The binder covered a patch of an Acidobacteriota sirohydrochlorin cobaltochelatase made up of one face of a helix, a neighbouring strand and nearby loops. Every structure and binding effect described here was inferred by computation, and none was observed experimentally.

Target sequence: MSVKTAIIVFAHGSSVESANEAVRSVTAAVAQSGGFGLVETAFLELASPDLPEAVARVAGKGAVHVIVAPYFLTLGIHLQRDLPRIIADILRRHPGLRIEVTEPLDGHPALRDIVLDRVKKALEC

Starting binder sequence: SEELRKEIEEFREDLEFFAEFMEELRRNGSSEAQEGVYRYVRQTYEEFREELEALEEELKAAQ

In silico complex, binder last:
């Protein structure tokens, strides 16, 4: 796999642990299907690890490049405000680390297909 | 109103932070390594600036 690149699937976090486990299952599927050897799930709040801790974990395993994949439909105003501040803090703690943030889920054509699939199954009785 | 003025001030503070962060990234010579973060923060800055301008127009229209 790509040496030194880590993928962090980043979600809101919930006090409902089954919701957090669902995100961790997505991370595992991404790792398996994409062939990534260095993956973590991170949460904005209410679940561990948060994003700085997840980055510290993968950096401690040798990552020099981190791709943060927001598991949100949209970031919303509060996360748009907070995420750059979180990233700035991470970069101060890991000055040689390269970080990238992908787009959130909204706008991806797969979402239309997922919604359509759910609707078609409801119509099938 | 007081709530609108508070929201405007929050956006101004956010824009100050984003501008300072972008400047720090440029000054530290990490533009190639951190090009993705720079673009991300710049896009957020532009979106927040547009929102602030809309809020400022709303405040002016209310007076």
């Amino acid at each position: 796999m790509s040496v030194k690149t880590a993928i962090i699937v980043f979600a809101h976090g919930s006090s409902v642990e089954s919701a957090n486990e669902a995100v961790r299952s997505v991370t595992a599927a991404v790792a398996q299907s994409g062939g990534f050897g260095l993956v973590e799930t991170a949460f904005l709040e209410l679940a561990s690890p948060d994003l700085p801790e997840a980055v510290a974990r993968v950096a401690g395993k040798g990552a020099v490049h981190v791709i943060v994949a927001p598991y949100f439909l949209t970031l919303g105003i509060h996360l748009q405000r907070d995420l750059p501040r979180i990233i700035a803090d991470i970069l101060r703690r890991h000055p040689g680390l390269r970080i990238e943030v992908t787009e959130p889920l909204d706008g991806h054509p797969a979402l239309r297909d997922i919604v359509l699939d759910r609707v078609k199954k409801a119509l099938e009785c | 109103s007081e709530e609108l003025r508070k929201e405007i001030e929050e956006f101004r503070e956010d824009l100050e932070f984003f501008a300072e962060f972008m400047e720090e990234l440029r000054r530290n010579g990490s533009s190639e390594a951190q090009e993705g973060v720079y673009r991300y923060v710049r896009q957020t800055y532009e979106e927040f600036r547009e929102e602030l301008e809309a809020l400022e127009e709303e405040l002016k229209a209310a007076q």

The binder had 63 residues and met the target with two helices; all higher-numbered residues below belong to the target. Each design was built from, and compared with, the best one so far, called the reference.

With arginine in place of Lys6, binding was predicted to be maintained. Neither side chain, in the binder's first helix, made lasting contact with the target, and the starting design remained the reference.

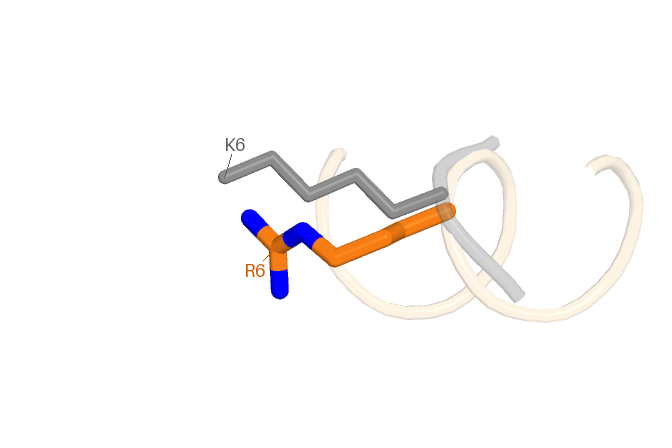
Arginine in place of Lys6, with the old side chain gray and the new one orange; target residues, blue in other close-ups, are too distant to appear. Here and below, any dashes link polar atoms that lie close in one sampled model; some don't hold up in repeat predictions, and the text doesn't count them.

For methionine in place of both Phe11 and Phe21, glutamate in place of Asp14 and proline in place of Ala33, the prediction was much worse binding. Met11 lost the target's Ile77, Glu14 kept its salt bridge to Arg85 but not to Arg81, and Met21 traded Ile87 and Leu91 for Pro84. Pro33, like alanine, only grazed Arg98. Losing aromatic cover over hydrophobic residues was a plausible cost, although no swap was isolated.

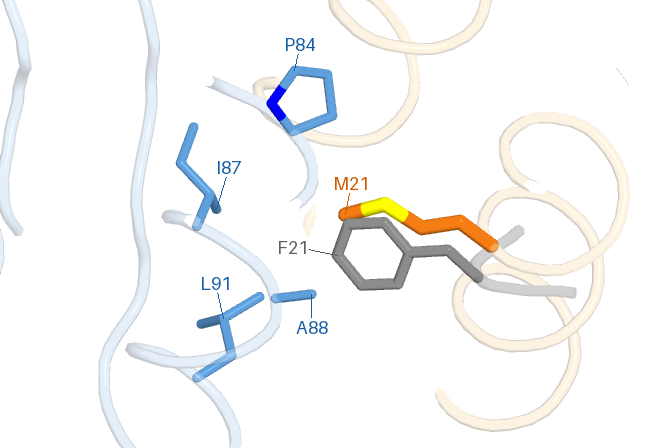
Methionine in place of Phe21, with target Pro84, Ile87, Ala88 and Leu91.

Serine in place of Glu13 left the modelled interaction essentially alone. Both residues merely brushed the target's Arg85, suggesting that this acid contributed little despite the nearby positive charge.

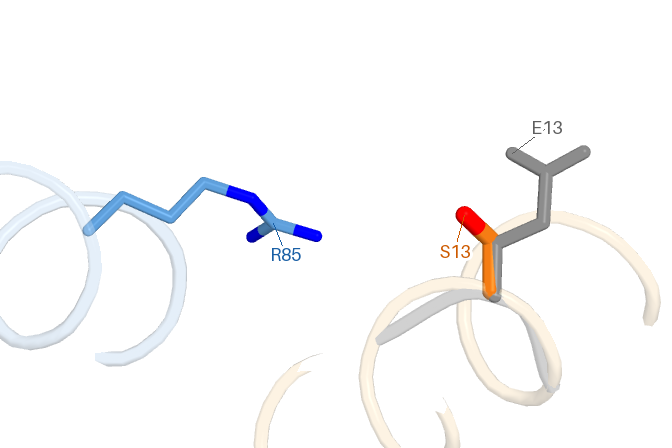
Serine in place of Glu13, with target Arg85.

Combining aspartate in place of Glu10, methionine in place of Phe11, tyrosine in place of Leu25 and glutamine in place of Glu47 seemed, in the model, to hurt binding severely. Met11 again left Ile77, and Gln47 lost the hydrogen bond to Gln80. Faint contacts of position 10 with Arg81 and position 25 with Leu91 disappeared. The unchanged Phe17, Phe21 and Gln34 also lost packing, hinting at a wider shift.

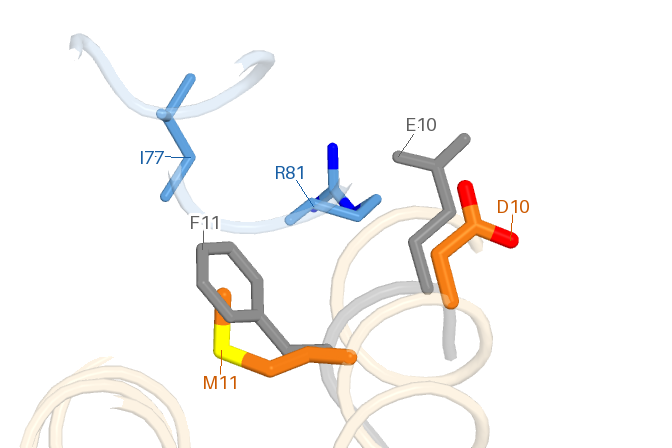
Methionine in place of Phe11 and aspartate in place of Glu10, with target Ile77 and Arg81.

With tryptophan in place of Phe18, predicted binding was greatly reduced. The larger ring kept the target's Pro84 and reached Arg81, but the binder's Phe21 and Tyr40 both came off Ile87. The added bulk may have kept its neighbours from seating closely.

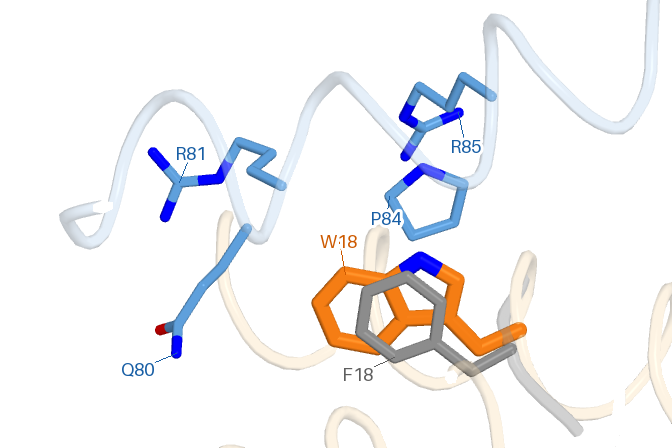
Tryptophan in place of Phe18, with target Gln80, Arg81, Pro84 and Arg85.

For glutamine in place of both Glu10 and Arg42, arginine in place of Ala33 and isoleucine in place of Thr44, the prediction was better binding. Gln10 settled against Arg81, which glutamate had only skimmed. In the second helix, Arg33 reached far enough to lie against Arg98 and hydrogen-bond to the Pro95 backbone. Ile44, larger and more hydrophobic than threonine, turned a faint touch on Gln80 into packing against Gln80 and Pro84. Position 42 stayed clear of the target, while Tyr40 lost Pro84 and Ile87. Credit could not be divided, and all four swaps were carried into the new reference.

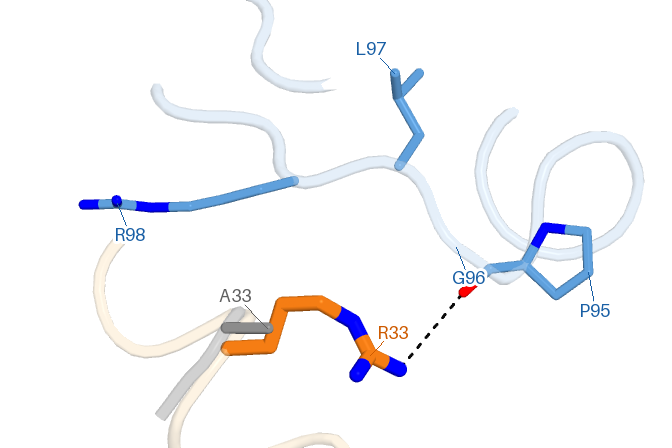
Arginine in place of Ala33, with target Pro95, Gly96, Leu97 and Arg98.

Leucine in place of Phe18, alanine in place of Gln34, phenylalanine in place of Val37 and methionine in place of Phe48 together weakened the predicted interaction drastically. No reliable binding arrangement emerged, so new contacts could not be read. Alanine could not have replaced Gln34's hydrogen bonds to the backbone of Leu97 and Ile99, and a ring may have crowded the space Val37 filled against Ile87 and Ile99.

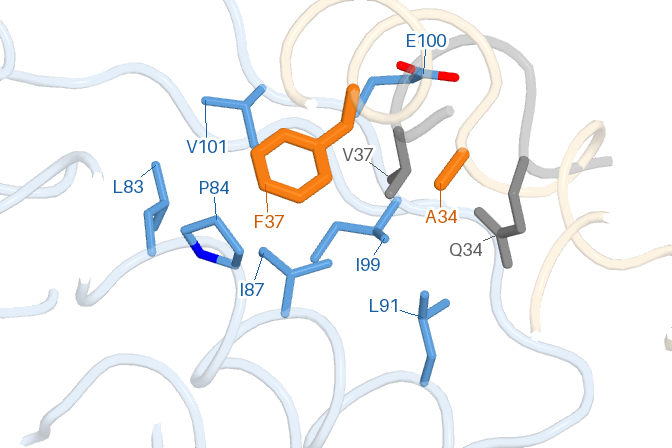
Phenylalanine in place of Val37 and alanine in place of Gln34, with target residues including Ile87, Leu91 and Ile99.

A design with alanine in place of Glu13, serine in place of Asp14, methionine in place of Phe18 and glutamine in place of Arg33 appeared, by computation, to hurt binding badly. Uncharged Ser14 could not keep the salt bridges to Arg81 and Arg85, and Gln33 only skirted the loop that arginine had gripped. Ala13 stayed marginal and Met18 retained Pro84. Tyr40 regained Ile87 and Val41 reached Pro84, but Phe21 lost Ile87. The missing polar contacts probably contributed.

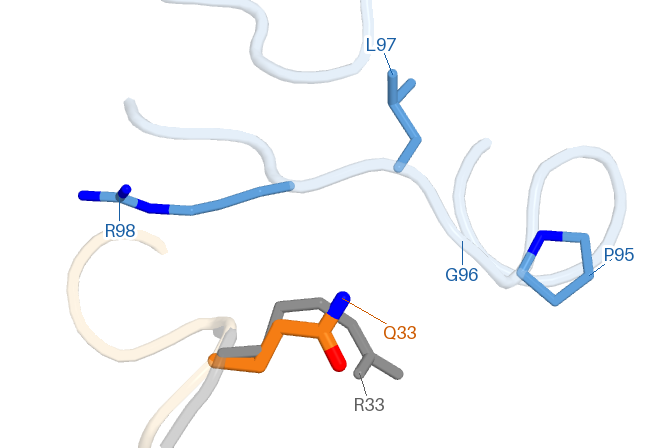
Glutamine in place of Arg33, with target Pro95, Gly96, Leu97 and Arg98.

With leucine in place of Phe18, tryptophan in place of Val37, glutamine in place of Ile44 and histidine in place of Phe48, binding was expected to fall sharply. Leu18 kept Pro84. Trp37 left Ile99 and spread onto Leu83, Pro84 and Val101, apparently displacing the binder's own Tyr40. The more polar Gln44 and His48 gave up the packing around Gln80, and Glu47 lost its hydrogen bond there.

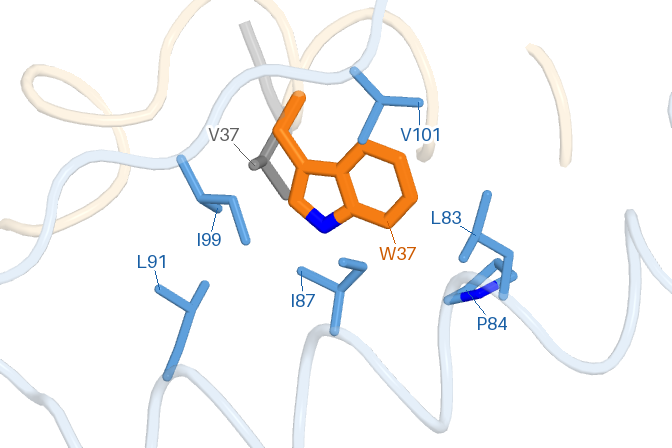
Tryptophan in place of Val37, with target Leu83, Pro84, Ile87, Leu91, Ile99 and Val101.

Valine in place of Phe17 meant likely worse binding in the model. The shorter side chain still met the target's Arg85 but no longer Pro84, suggesting that the ring was needed to span both.

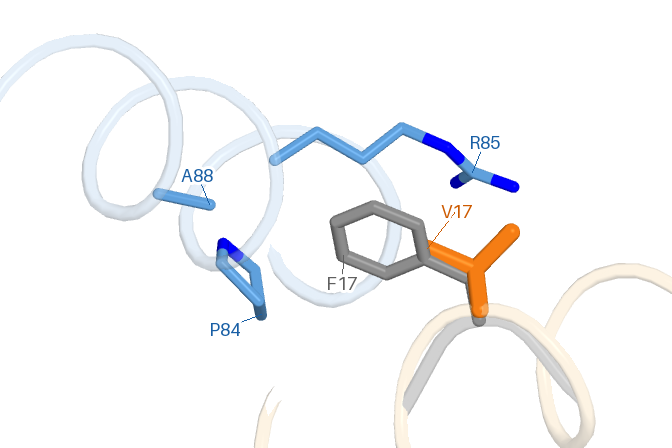
Valine in place of Phe17, with target Pro84, Arg85 and Ala88.

Phenylalanine in place of Tyr40 strengthened the computed interaction. The ring kept the target's Leu75, Leu83 and Val101 and recovered Pro84 and Ile87. Removing the hydroxyl presumably let it sit more snugly among these nonpolar side chains. This design became the reference.

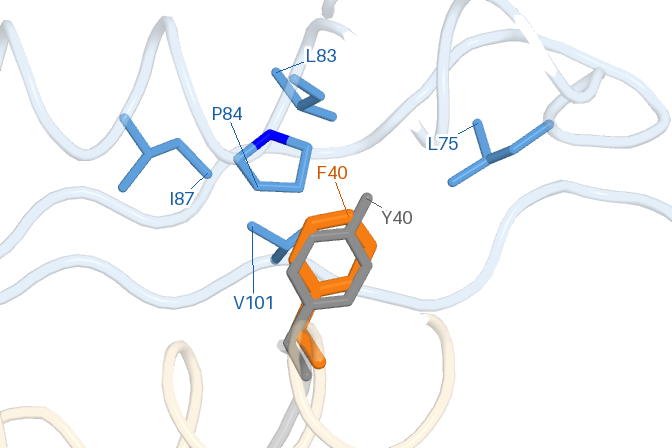
Phenylalanine in place of Tyr40, with target Leu75, Leu83, Pro84, Ile87 and Val101.

Isoleucine in place of Phe17, tryptophan in place of Phe18, tyrosine in place of Phe40 and serine in place of Glu47 seemed, as modelled, to harm binding greatly. The complex was too uncertain for contacts to be assigned. Tryptophan at 18 and tyrosine at 40 had each fared worse than phenylalanine in single comparisons, and serine was probably too short to bond with Gln80.

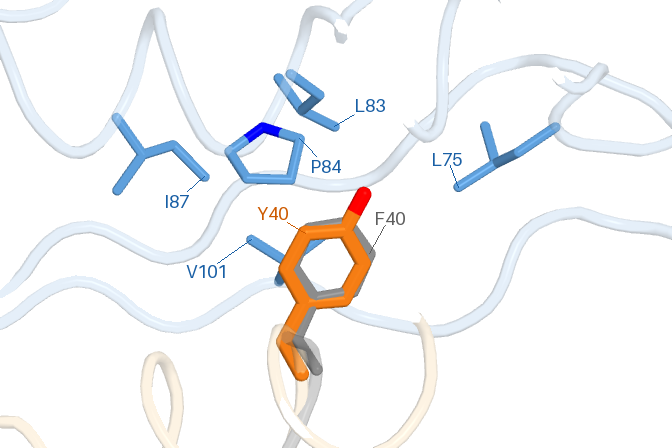
Tyrosine in place of Phe40, with target Leu75, Leu83, Pro84, Ile87 and Val101.

With histidine in place of Glu47, binding was expected to hold steady. Histidine preserved the hydrogen bond to the target's Gln80, so a negative charge appeared unnecessary there. The reference kept its glutamate.

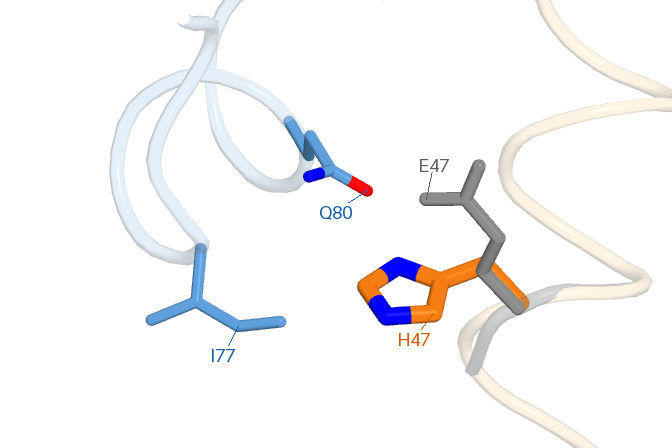
Histidine in place of Glu47, with target Ile77 and Gln80.

For leucine in place of Gln10, methionine in place of Phe17, asparagine in place of Phe18 and valine in place of Phe21, the forecast was far poorer binding. Leu10 loosened from Arg81, Met17 lost Pro84 and Asn18 scarcely reached it. Val21 met Pro84 but abandoned Ile87, Ala88 and Leu91, and Asp14's bridge to Arg85 broke. Removing this cluster of rings probably left the target helix poorly covered.

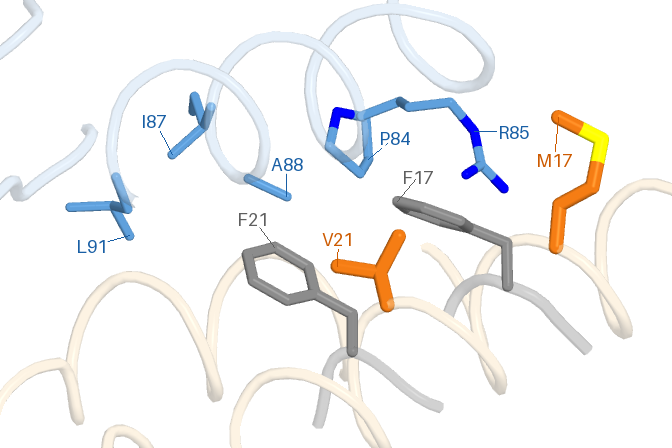
Valine in place of Phe21 and methionine in place of Phe17, with target Pro84, Arg85, Ile87, Ala88 and Leu91.

Glutamine in place of Ser30 left the predicted interaction much as it was. Serine had no lasting target contact and glutamine only brushed Pro95, so the swap was not kept.

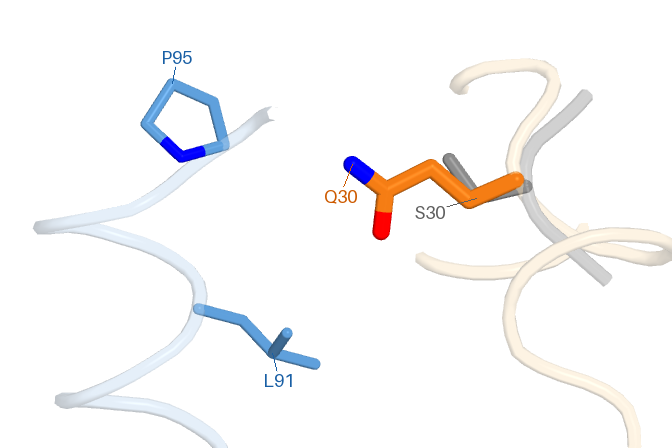
Glutamine in place of Ser30, with target Leu91 and Pro95.

Lysine in place of Glu13, aspartate in place of Phe17, asparagine in place of Gln34 and serine in place of Glu47 together seemed to hurt modelled binding. Lys13 and Asp17 lost touch with the target, and Ser47 no longer bonded to Gln80. Asn34, a methylene shorter than glutamine, lost the backbone hydrogen bonds to Leu97 and Ile99. Phe21 also left Ile87 and Leu91. New packing by Arg33 on Gly96 and Leu97, and by Val37 on Leu91, may have softened these losses.

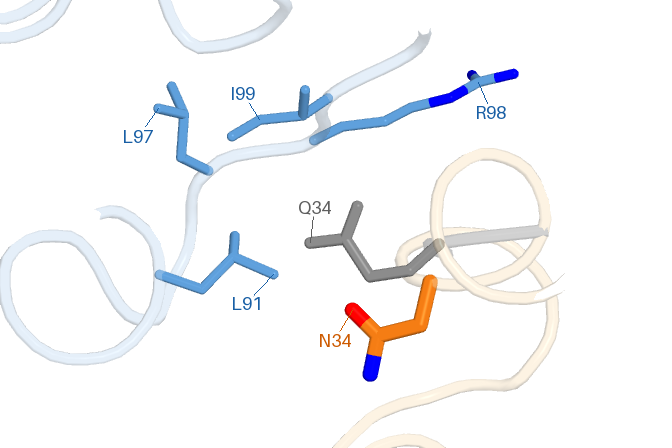
Asparagine in place of Gln34, with target Leu91, Leu97, Arg98 and Ile99.

With glutamate in place of Phe17, predicted binding dropped steeply. The acid gained a salt bridge to Arg85 but lost Pro84, while Gln10 left Arg81 and Phe21 left Ile87 and Leu91. An ion pair was apparently a poor exchange for a ring that helped seat the first helix.

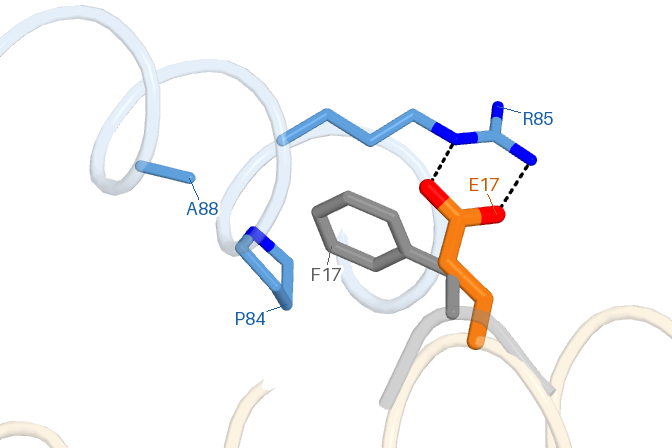
Glutamate in place of Phe17, with target Pro84, Arg85 and Ala88.

For tyrosine in place of Phe17, histidine in place of Leu25, lysine in place of Arg33 and tryptophan in place of Phe48, the expectation was much weaker binding. Trp48 kept Ile77, Gln80 and Arg81 and added a hydrogen bond to Gln80. However, Tyr17 lost Pro84, His25 lost a light touch on Leu91 and Lys33 only grazed Arg98. Gln10 and Phe21 again lost packing, and no single swap could be blamed.

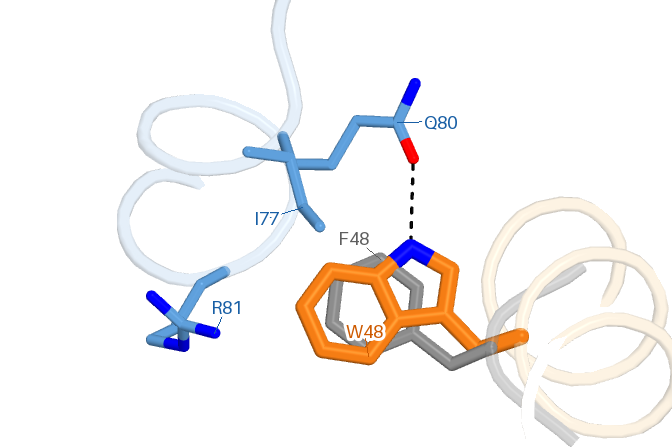
Tryptophan in place of Phe48, with target Ile77, Gln80 and Arg81.

The best design overall carried Gln10, Arg33, Phe40, Gln42 and Ile44. It was predicted to bind better than the starting design, with a confidently modelled interface.

Final binder sequence: SEELRKEIEQFREDLEFFAEFMEELRRNGSSERQEGVYRFVQQIYEEFREELEALEEELKAAQ

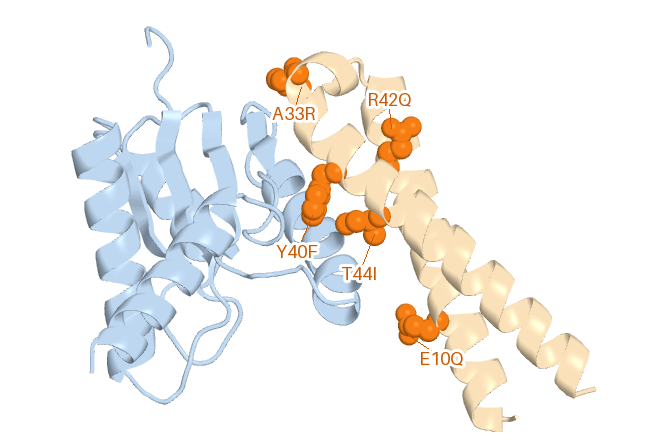
The final complex, with the target pale blue, the binder pale orange and side chains differing from the start as orange spheres.

The predictions favored a closely fitted hydrophobic core over the target's Pro84 and Ile87. Single swaps supported phenylalanine at binder positions 17, 18 and 40. Combined swaps gave less direct support to Phe11 and Phe48 over Ile77, Phe21 over Ile87 and Leu91, compact Val37 against Ile87 and Ile99, and Ile44 against Gln80 and Pro84. Around this core, the favored design placed Asp14 against Arg81 and Arg85, Gln10 on Arg81, Arg33 along Arg98 and Gln34 at the backbone of Leu97 and Ile99. Glutamate or histidine at 47 served Gln80 about equally, and positions 6, 13 and 30 tolerated the single swaps tried. The predictions argued against a small or acidic residue at 17, tryptophan at 18, a ring hydroxyl at 40, and any new contact gained at the expense of Phe21's hold on Ile87.